The target is an ASCH domain-containing protein from the TACK group.

Target sequence: MQKKLKFKGKYKEALISGRKKTTLRLSTELKPGDIVILEAGEEELGEAVIERVLDIRIEELTDKHAAEDGFSSKAELLRELKSIYGSSVLREGTRLKLIKFELRKGEVGEK

Starting nanobody, numbered sequentially along the chain: QVQLQESGGGLVQAGGSLRLSCTASGRTSSILAMGWFRQAPGKDREFVAAIRLGSGSTDNAGSVKGRFTISRDNAKNTVYLQMNSLKPEDTAVYYCAADRSTEPGIAELIDYWGQGTQVTVSS

Predicted starting complex, target first:
């Protein structure tokens, strides 16, 4: 069964354009080299290759991490994480998985 | 269609324990992860714990780590949440969740929800 990596529909344009090339999750079984179907708002966007999976603590997030995640700032990224996981995610020492992926062009009709 | 049925909620004193169960029925072959979310009055639904049905790997929210344990019985299509060292802050409606992905921690992305079971922890 092909694994899916799911996103809120609001991230569709950022995923297609490549502005969003990471996601932060509490945990994952995904490994570098895995092929997944990206899905945003129940719409399949195509196949993506998982390039990296890194452990990162909440206090280690930067504006650069935020930009690669599709946000204009660390503050916006943290607000989204709080909205998703609740305020406990912002506690110092909280560990997240930073998943970097690349959407394959031409696998599903994009644009 | 998948139906989720929770059981095991109730009233318990602080420091006590409860065990929640959730059984999936219907077209369950597509379900890759199951878990629990909770919602206290006036608050958003928050992630509690999840288990991947294939590997058995688990995840817990920081607020319950070390106190709550999720487990599975795939033969019965059932997951359990063992809740120990309960605190008044754990008082909430607990919702079973099932998802067709292995990344089940985001409430807005969950495919199937149970009706919820009330857990009340008295001081």
């Amino acid at each position: 069964m092909q694994k899916k990596l799911k996103f809120k529909g609001k991230y569709k344009e950022a995923l297609i354009s490549g502005r969003k090339k990471t996601t932060l999750r509490l945990s994952t079984e995904l490994k570098p080299g895995d092929i997944v179907i990206l899905e945003a708002g129940e719409e399949e966007l195509g196949e993506a290759v998982i390039e990296r999976v890194l452990d990162i603590r909440i206090e280690e997030l930067t504006d650069k991490h935020a930009a690669e995640d599709g946000f204009s700032s660390k503050a916006e990224l943290l607000r989204e994480l709080k909205s998703i996981y609740g305020s406990s995610v912002l506690r110092e020492g909280t560990r997240l998985k930073l998943i970097k992926f690349e959407l394959r062009k031409g696998e599903v009709g994009e644009k | 269609q998948v139906q989720l049925q929770e059981s095991g909620g109730g009233l318990v004193q602080a420091g006590g324990s409860l065990r929640l169960s959730c059984t999936a029925s219907g077209r369950t072959s597509s379900i890759l992860a199951m878990g629990w979310f909770r919602q206290a009055p006036g608050k958003d639904r928050e992630f509690v714990a999840a288990i991947r049905l294939g590997s058995g790997s688990t995840d817990n929210a920081g607020s319950v780590k070390g106190r709550f344990t999720i487990s599975r019985d795939n033969a019965k299509n059932t997951v359990y949440l063992q809740m120990n060292s309960l605190k008044p802050e754990d008082t909430a409606v607990y919702y079973c969740a099932a998802d067709r992905s292995t990344e089940p921690g985001i409430a807005e992305l969950i495919d199937y929800w149970g009706q919820g079971t009330q857990v009340t922890v008295s001081s």

All structures and binding outcomes here are computed predictions about the interface, not measurements.

Q: In the binder, CDR2's R52 hydrogen-bonds to target S27 and lies against target E29, while CDR3's E103 hydrogen-bonds to target T28. Is predicted binding enhanced by R52N with E103D?

A: No, greatly diminished, so the starting design remains the baseline. The mutant has no reliable modelled placement. Asparagine may be too short to span arginine's contacts, though neither swap is tested alone.

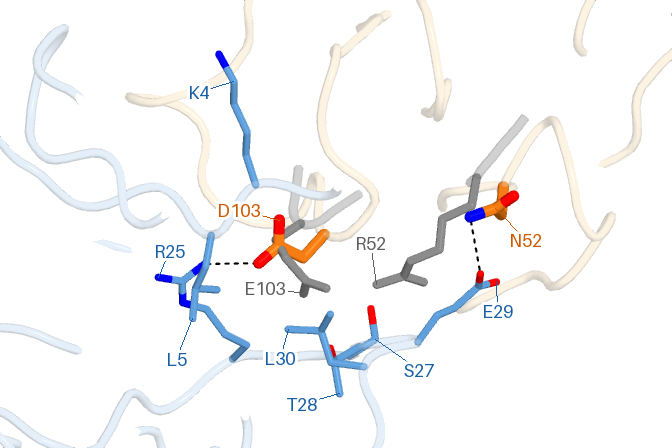
Binder swaps R52N and E103D near target R25, S27, T28 and E29, with old side chains gray, new ones orange and target residues blue. The close-ups each come from a single predicted structure, whose polar contacts are dashed; a bond that most other predictions lack is treated as absent in the text.

Q: CDR3's D99 and E108 form salt bridges with target K6 and K8, respectively. Where does the D99H, E108L mutant stand relative to the baseline?

A: Far behind in predicted binding. Its position on the target is uncertain, but removing two acids that face lysines plausibly weakens the attraction.

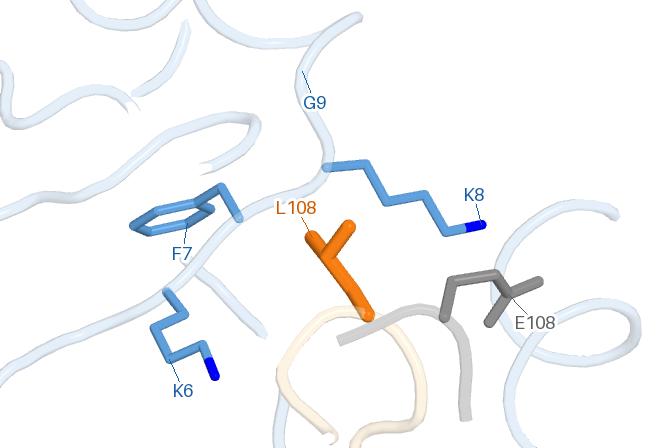
E108L overlaid on the baseline pose, near target K6, F7 and K8.

Q: Say we engineer S55T into CDR2 and E103T and D111L into CDR3. The old residues hydrogen-bond to target E29, hydrogen-bond to target T28 and salt-bridge to target K6, respectively. Gain, loss, or no real change?

A: A large predicted loss. No trustworthy complex emerges, and disturbing three polar contacts together leaves the cause unresolved.

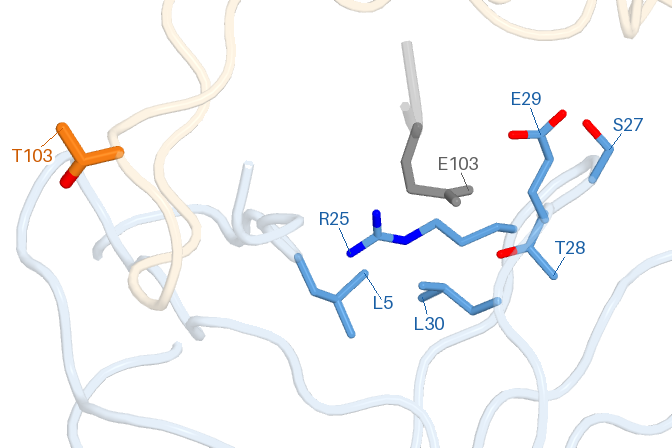
E103T overlaid on the baseline pose, near target R25, T28 and L30.

Q: CDR2's S57 hydrogen-bonds to target E29. CDR3's L109 rests on target K6 and F7, its backbone bonding to that lysine. Is predicted binding enhanced by S57N with L109Y?

A: No, diminished. The new contacts cannot be read reliably. Tyrosine's hydroxyl might suit this nonpolar contact poorly, but S57N could equally be responsible.

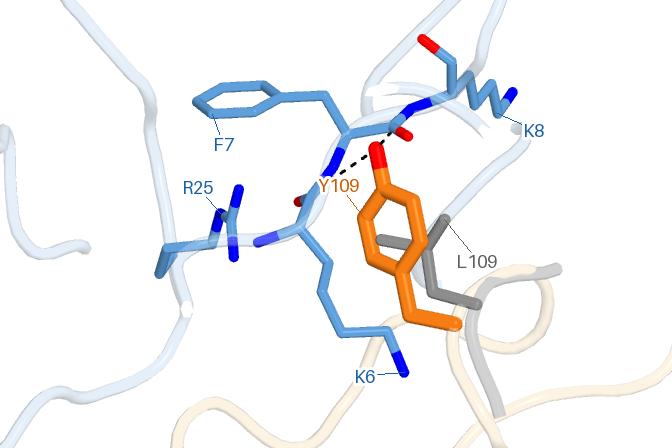
L109Y beside target K6, F7 and K8.

Q: CDR2's D59 touches target L26 and hydrogen-bonds to target S27, while CDR3's I106 nestles against target R25, I84 and Y85. Where does D59N with I106T stand against the baseline?

A: Behind, by prediction, with no dependable binding geometry. Threonine is smaller and more polar than isoleucine, so it may cover that largely hydrophobic patch less well.

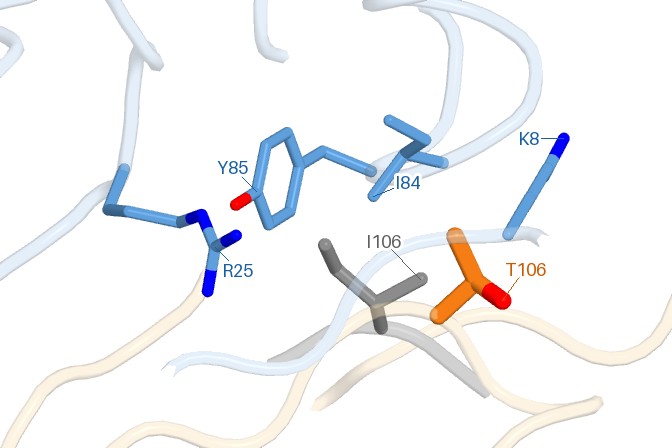
I106T beside target R25, I84 and Y85.

Q: CDR1's L32 contacts target M1, CDR2's S57 bonds to target E29, and CDR3's G105 grazes target I84 and Y85. Say we introduce L32I, S57F and G105L. Gain, loss, or no real change?

A: A large computed loss, with the binder's placement unsettled. Phenylalanine cannot keep serine's hydrogen bond, and leucine might crowd the loop.

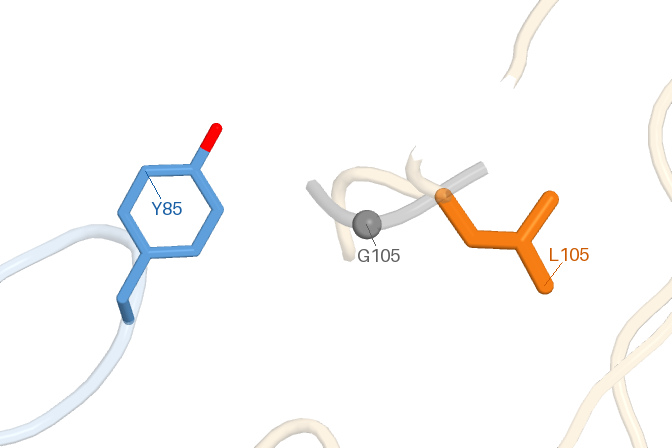
G105L overlaid on the baseline pose, near target Y85.

Q: Is predicted binding enhanced by L32V with I106F, which alter the CDR1 contact with target M1 and the CDR3 contact with target R25, I84 and Y85?

A: No, diminished. The mutant finds no convincing position. Both swaps stay hydrophobic, which suggests that size or shape matters at one or both sites.

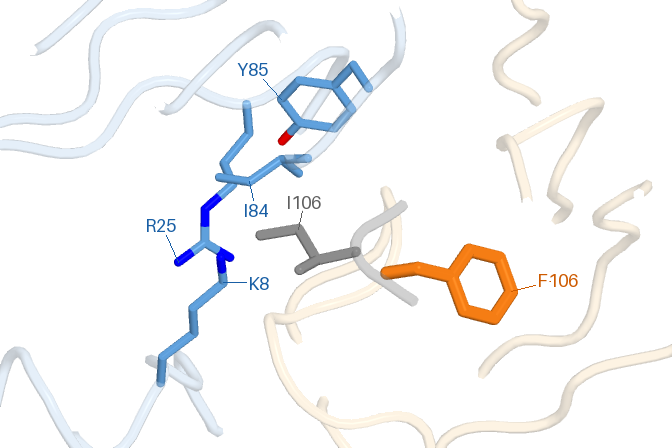
I106F overlaid on the baseline pose, near target R25, I84 and Y85.

Q: Binder D59 meets target L26 and bonds to target S27, and binder G105 just brushes target I84 and Y85. Where does D59V with G105S stand relative to the baseline?

A: Ahead in predicted binding, and it becomes the baseline. V59 gives up the hydrogen bond but still lies against target L26 and S27, while S105 lightly touches target L26 and Y85. A nonpolar side chain probably suits the target's leucine better than a charged one, though either swap could contribute.

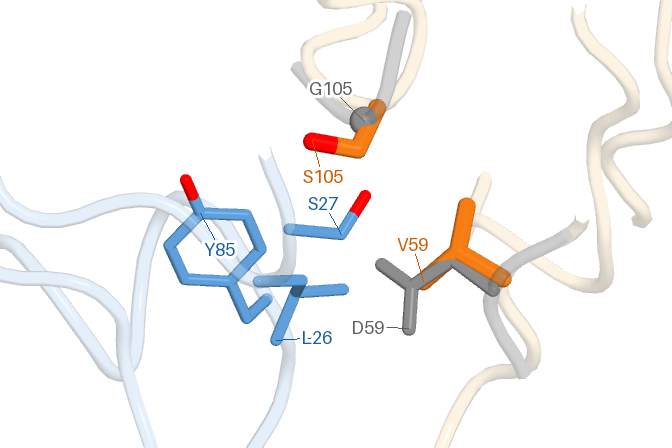
D59V and G105S with target L26, S27 and Y85.

Q: CDR2's S55 bonds to target E29, while in CDR3, S101 touches target K6 and E108 pairs with target K8. Say we make S55N, S101M and E108D. Gain, loss, or no real change?

A: A large predicted loss, without a credible pose to explain it. Aspartate keeps the charge but may lack the reach, and the other two swaps add bulk that may not fit.

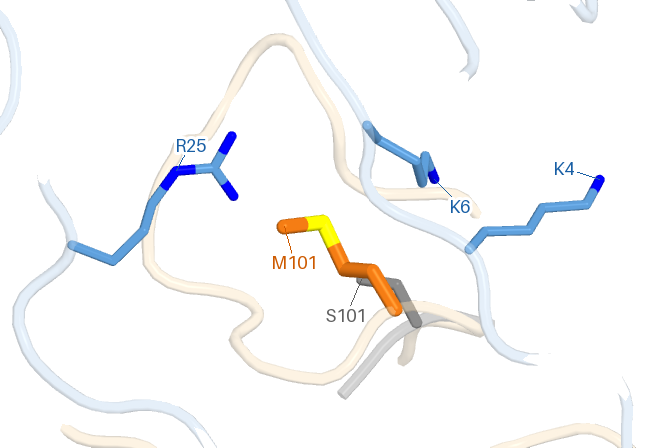
S101M near target K4, K6 and R25.

Q: In CDR3, D99 salt-bridges to target K6, E103 bonds to target T28, and L109 contacts target K6 and F7. Is predicted binding enhanced by D99N, E103D and L109F?

A: Yes, enhanced, and all three join the baseline. D103 forms a salt bridge with target R25, F109 covers target K6 and F7, and binder T102 gains a hydrogen bond to the backbone of target K4. N99 makes no lasting contact. Target K6 loses its salt bridges with binder positions 99 and 111 and its bond to the backbone at 109, while binder R52 releases the backbone of target S27.

The new pairing and aromatic packing may outweigh these losses. E103D also appears in the earlier loss with R52N, so its company evidently matters.

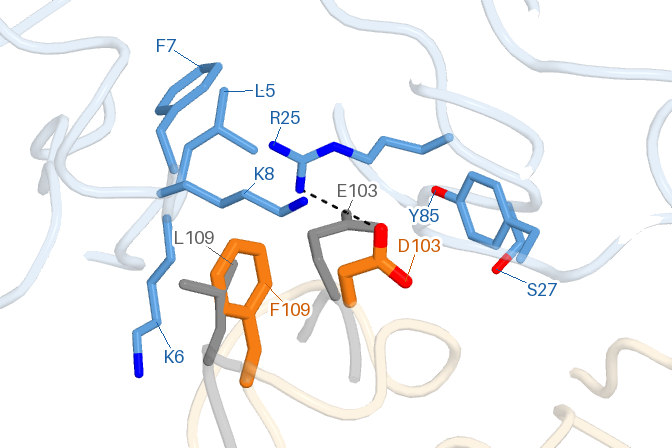
L109F and E103D with target K6, F7 and R25.

Q: Binder R52 still bonds to target S27 and touches target E29, and binder I106 sits against target R25, I84 and Y85. Where does R52H with I106D stand against the baseline?

A: Behind, as modelled. H52 keeps arginine's contacts, but D106 retains only target I84. Although binder D103 and S105 pick up contacts with target Y85, putting a charge on a hydrophobic patch is the likelier cost.

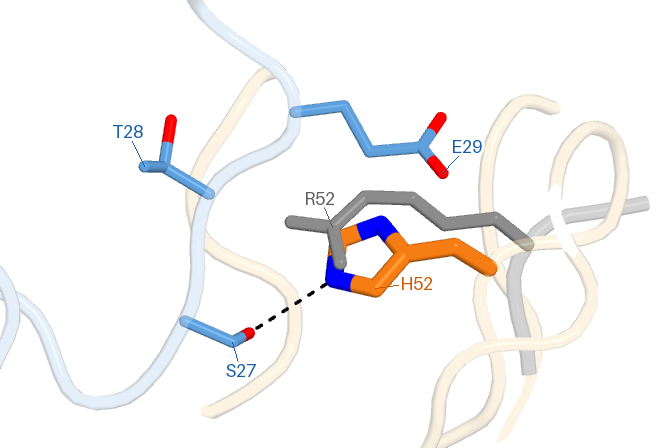
R52H beside target S27, T28 and E29.

Q: In CDR3, S101 leans on target K6, and F109 on target K6 and F7. Say we engineer S101E and F109E. Gain, loss, or no real change?

A: A predicted loss. E101 still meets target K6, but E109 only skims target K8. The binder shifts, bringing its F47 to target Y85 and its E108 to target I84, while its I106 loses all three partners. Acids near lysines apparently cannot replace the ring's packing.

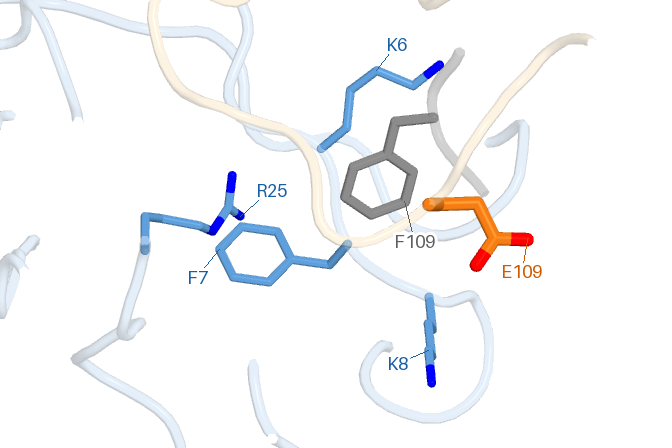
F109E near target K6, F7 and K8.

Q: Binder R52 contacts target S27 and E29, CDR3's T102 bonds to the backbone of target K4, and binder I106 meets target R25, I84 and Y85. Is predicted binding enhanced by R52N, T102I and I106L?

A: No, sharply diminished, and the complex is too uncertain to show why. R52N again accompanies a large loss, but removing threonine's hydroxyl or changing the branching at 106 may also matter.

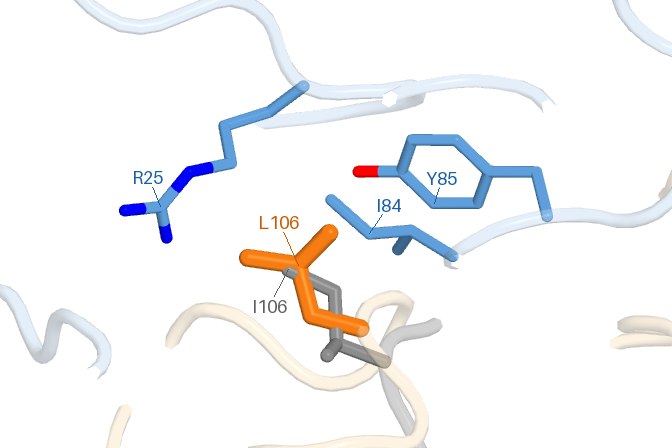
I106L beside target R25, I84 and Y85.

Q: Along CDR3, S101 touches target K6, S105 touches target L26, and I106 touches target R25, I84 and Y85. Where does the S101T, S105V, I106N mutant stand relative to the baseline?

A: Far behind in predicted binding. T101 keeps its contact and V105 adds target Y85, but N106 holds only target I84, and binder T102 loses its bond to target K4. Extra packing next door seemingly cannot offset a polar residue at 106 and the missing bond.

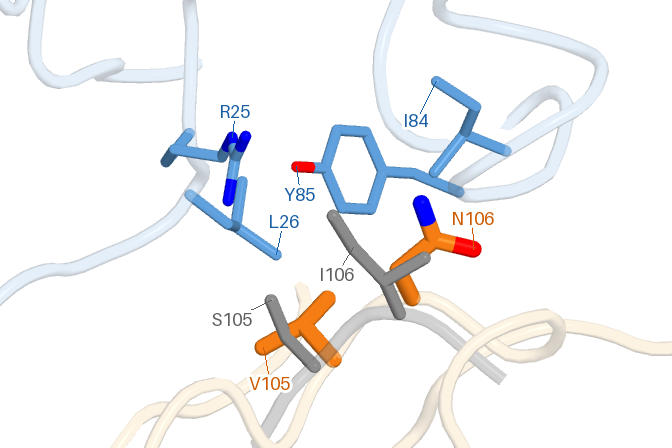
I106N and S105V with target R25, L26, I84 and Y85.

Q: In CDR2, R52 contacts target S27 and E29, G54 has no consistent partner, and V59 rests on target L26 and S27. Say we introduce R52W, G54S and V59F. Gain, loss, or no real change?

A: A predicted gain, making this the baseline. W52 hydrogen-bonds to target S27 and spreads over target T28 and E29, S54 bonds to target E29, and F59 covers target L26 and S27. Binder T102 adds a backbone-to-backbone bond with target K4 and touches target L30, while binder S57 and S105 let go of target E29 and L26, respectively. Broad rings and a new hydroxyl probably complement this target loop, though their shares cannot be separated.

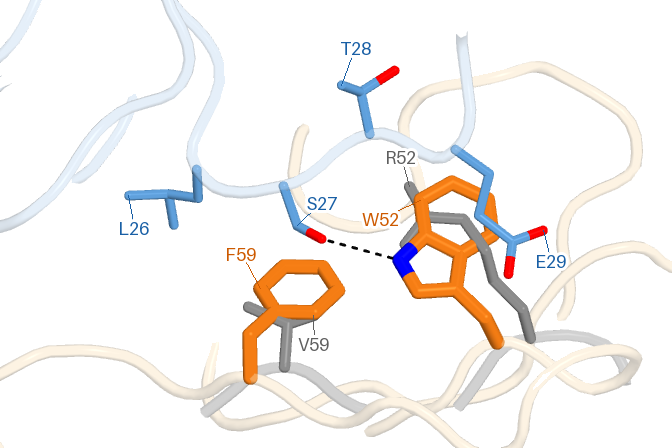
R52W and V59F against target L26, S27, T28 and E29.

Q: Binder W52 spans target S27 to E29, binder F59 covers target L26 and S27, and CDR3's E108 now scarcely reaches target K8. Is predicted binding enhanced by W52R, F59D and E108P?

A: No, greatly diminished. R52 salt-bridges to target E29, D59 bonds to target S27, and P108 touches target K8 and I84. The pose moves, breaking the bonds from binder S54 to target E29 and between the backbones of binder T102 and target K4. Binder E46 gains a bond to target S88, but binder R100 lands near the like charges of target K4 and K6. Lost aromatic packing, a proline-stiffened loop and repulsion could all contribute.

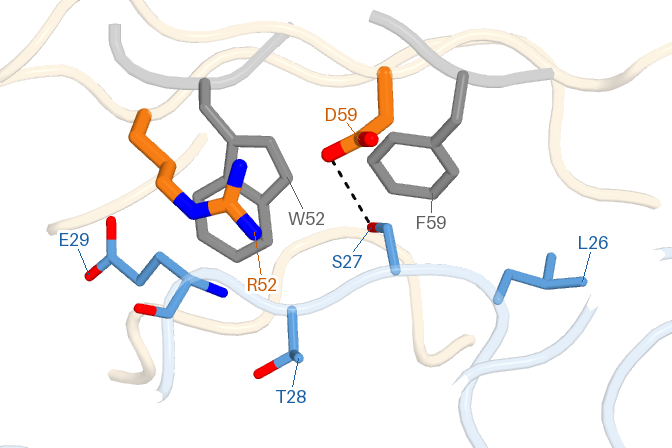
W52R and F59D near target L26, S27, T28 and E29.

The best design overall carries R52W, G54S, D59F, D99N, E103D, G105S and L109F. It is predicted to bind far better than the start, with a confidently modelled interface.

Final sequence: QVQLQESGGGLVQAGGSLRLSCTASGRTSSILAMGWFRQAPGKDREFVAAIWLSSGSTFNAGSVKGRFTISRDNAKNTVYLQMNSLKPEDTAVYYCAANRSTDPSIAEFIDYWGQGTQVTVSS

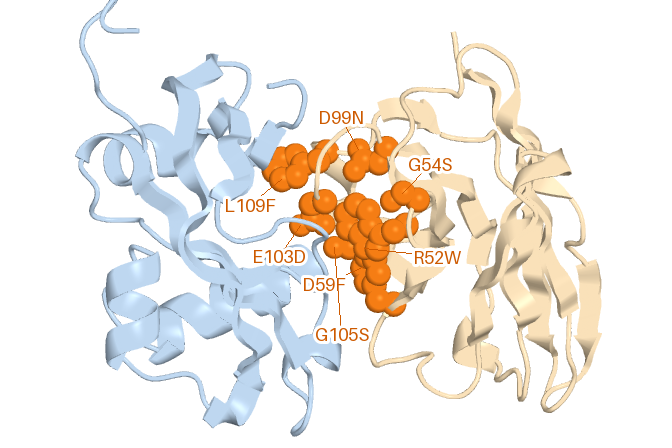
The whole final complex, with the target pale blue, the binder pale orange and side chains that differ from the start as orange spheres.

Against the target loop from L26 to E29, the predictions favor aromatic binder residues, W52 and F59 alongside framework F47, with serines at 54 and 55 bonding to target E29. In CDR3 they favor T102 bonding to the backbone of target K4, a short acid at 103 facing target R25, isoleucine at 106 against target R25, I84 and Y85, and phenylalanine at 109 over target K6 and F7. Binder S101 also rests on target K6, whose salt bridges appear dispensable in this setting.

The predictions disfavor asparagine at binder position 52, an acid at 109, and replacing binder S101, E108 or I106, where polar substitutes for the isoleucine shed most of its contacts. Because every mutant combines swaps, these preferences are inferences from recurring patterns and modelled contacts.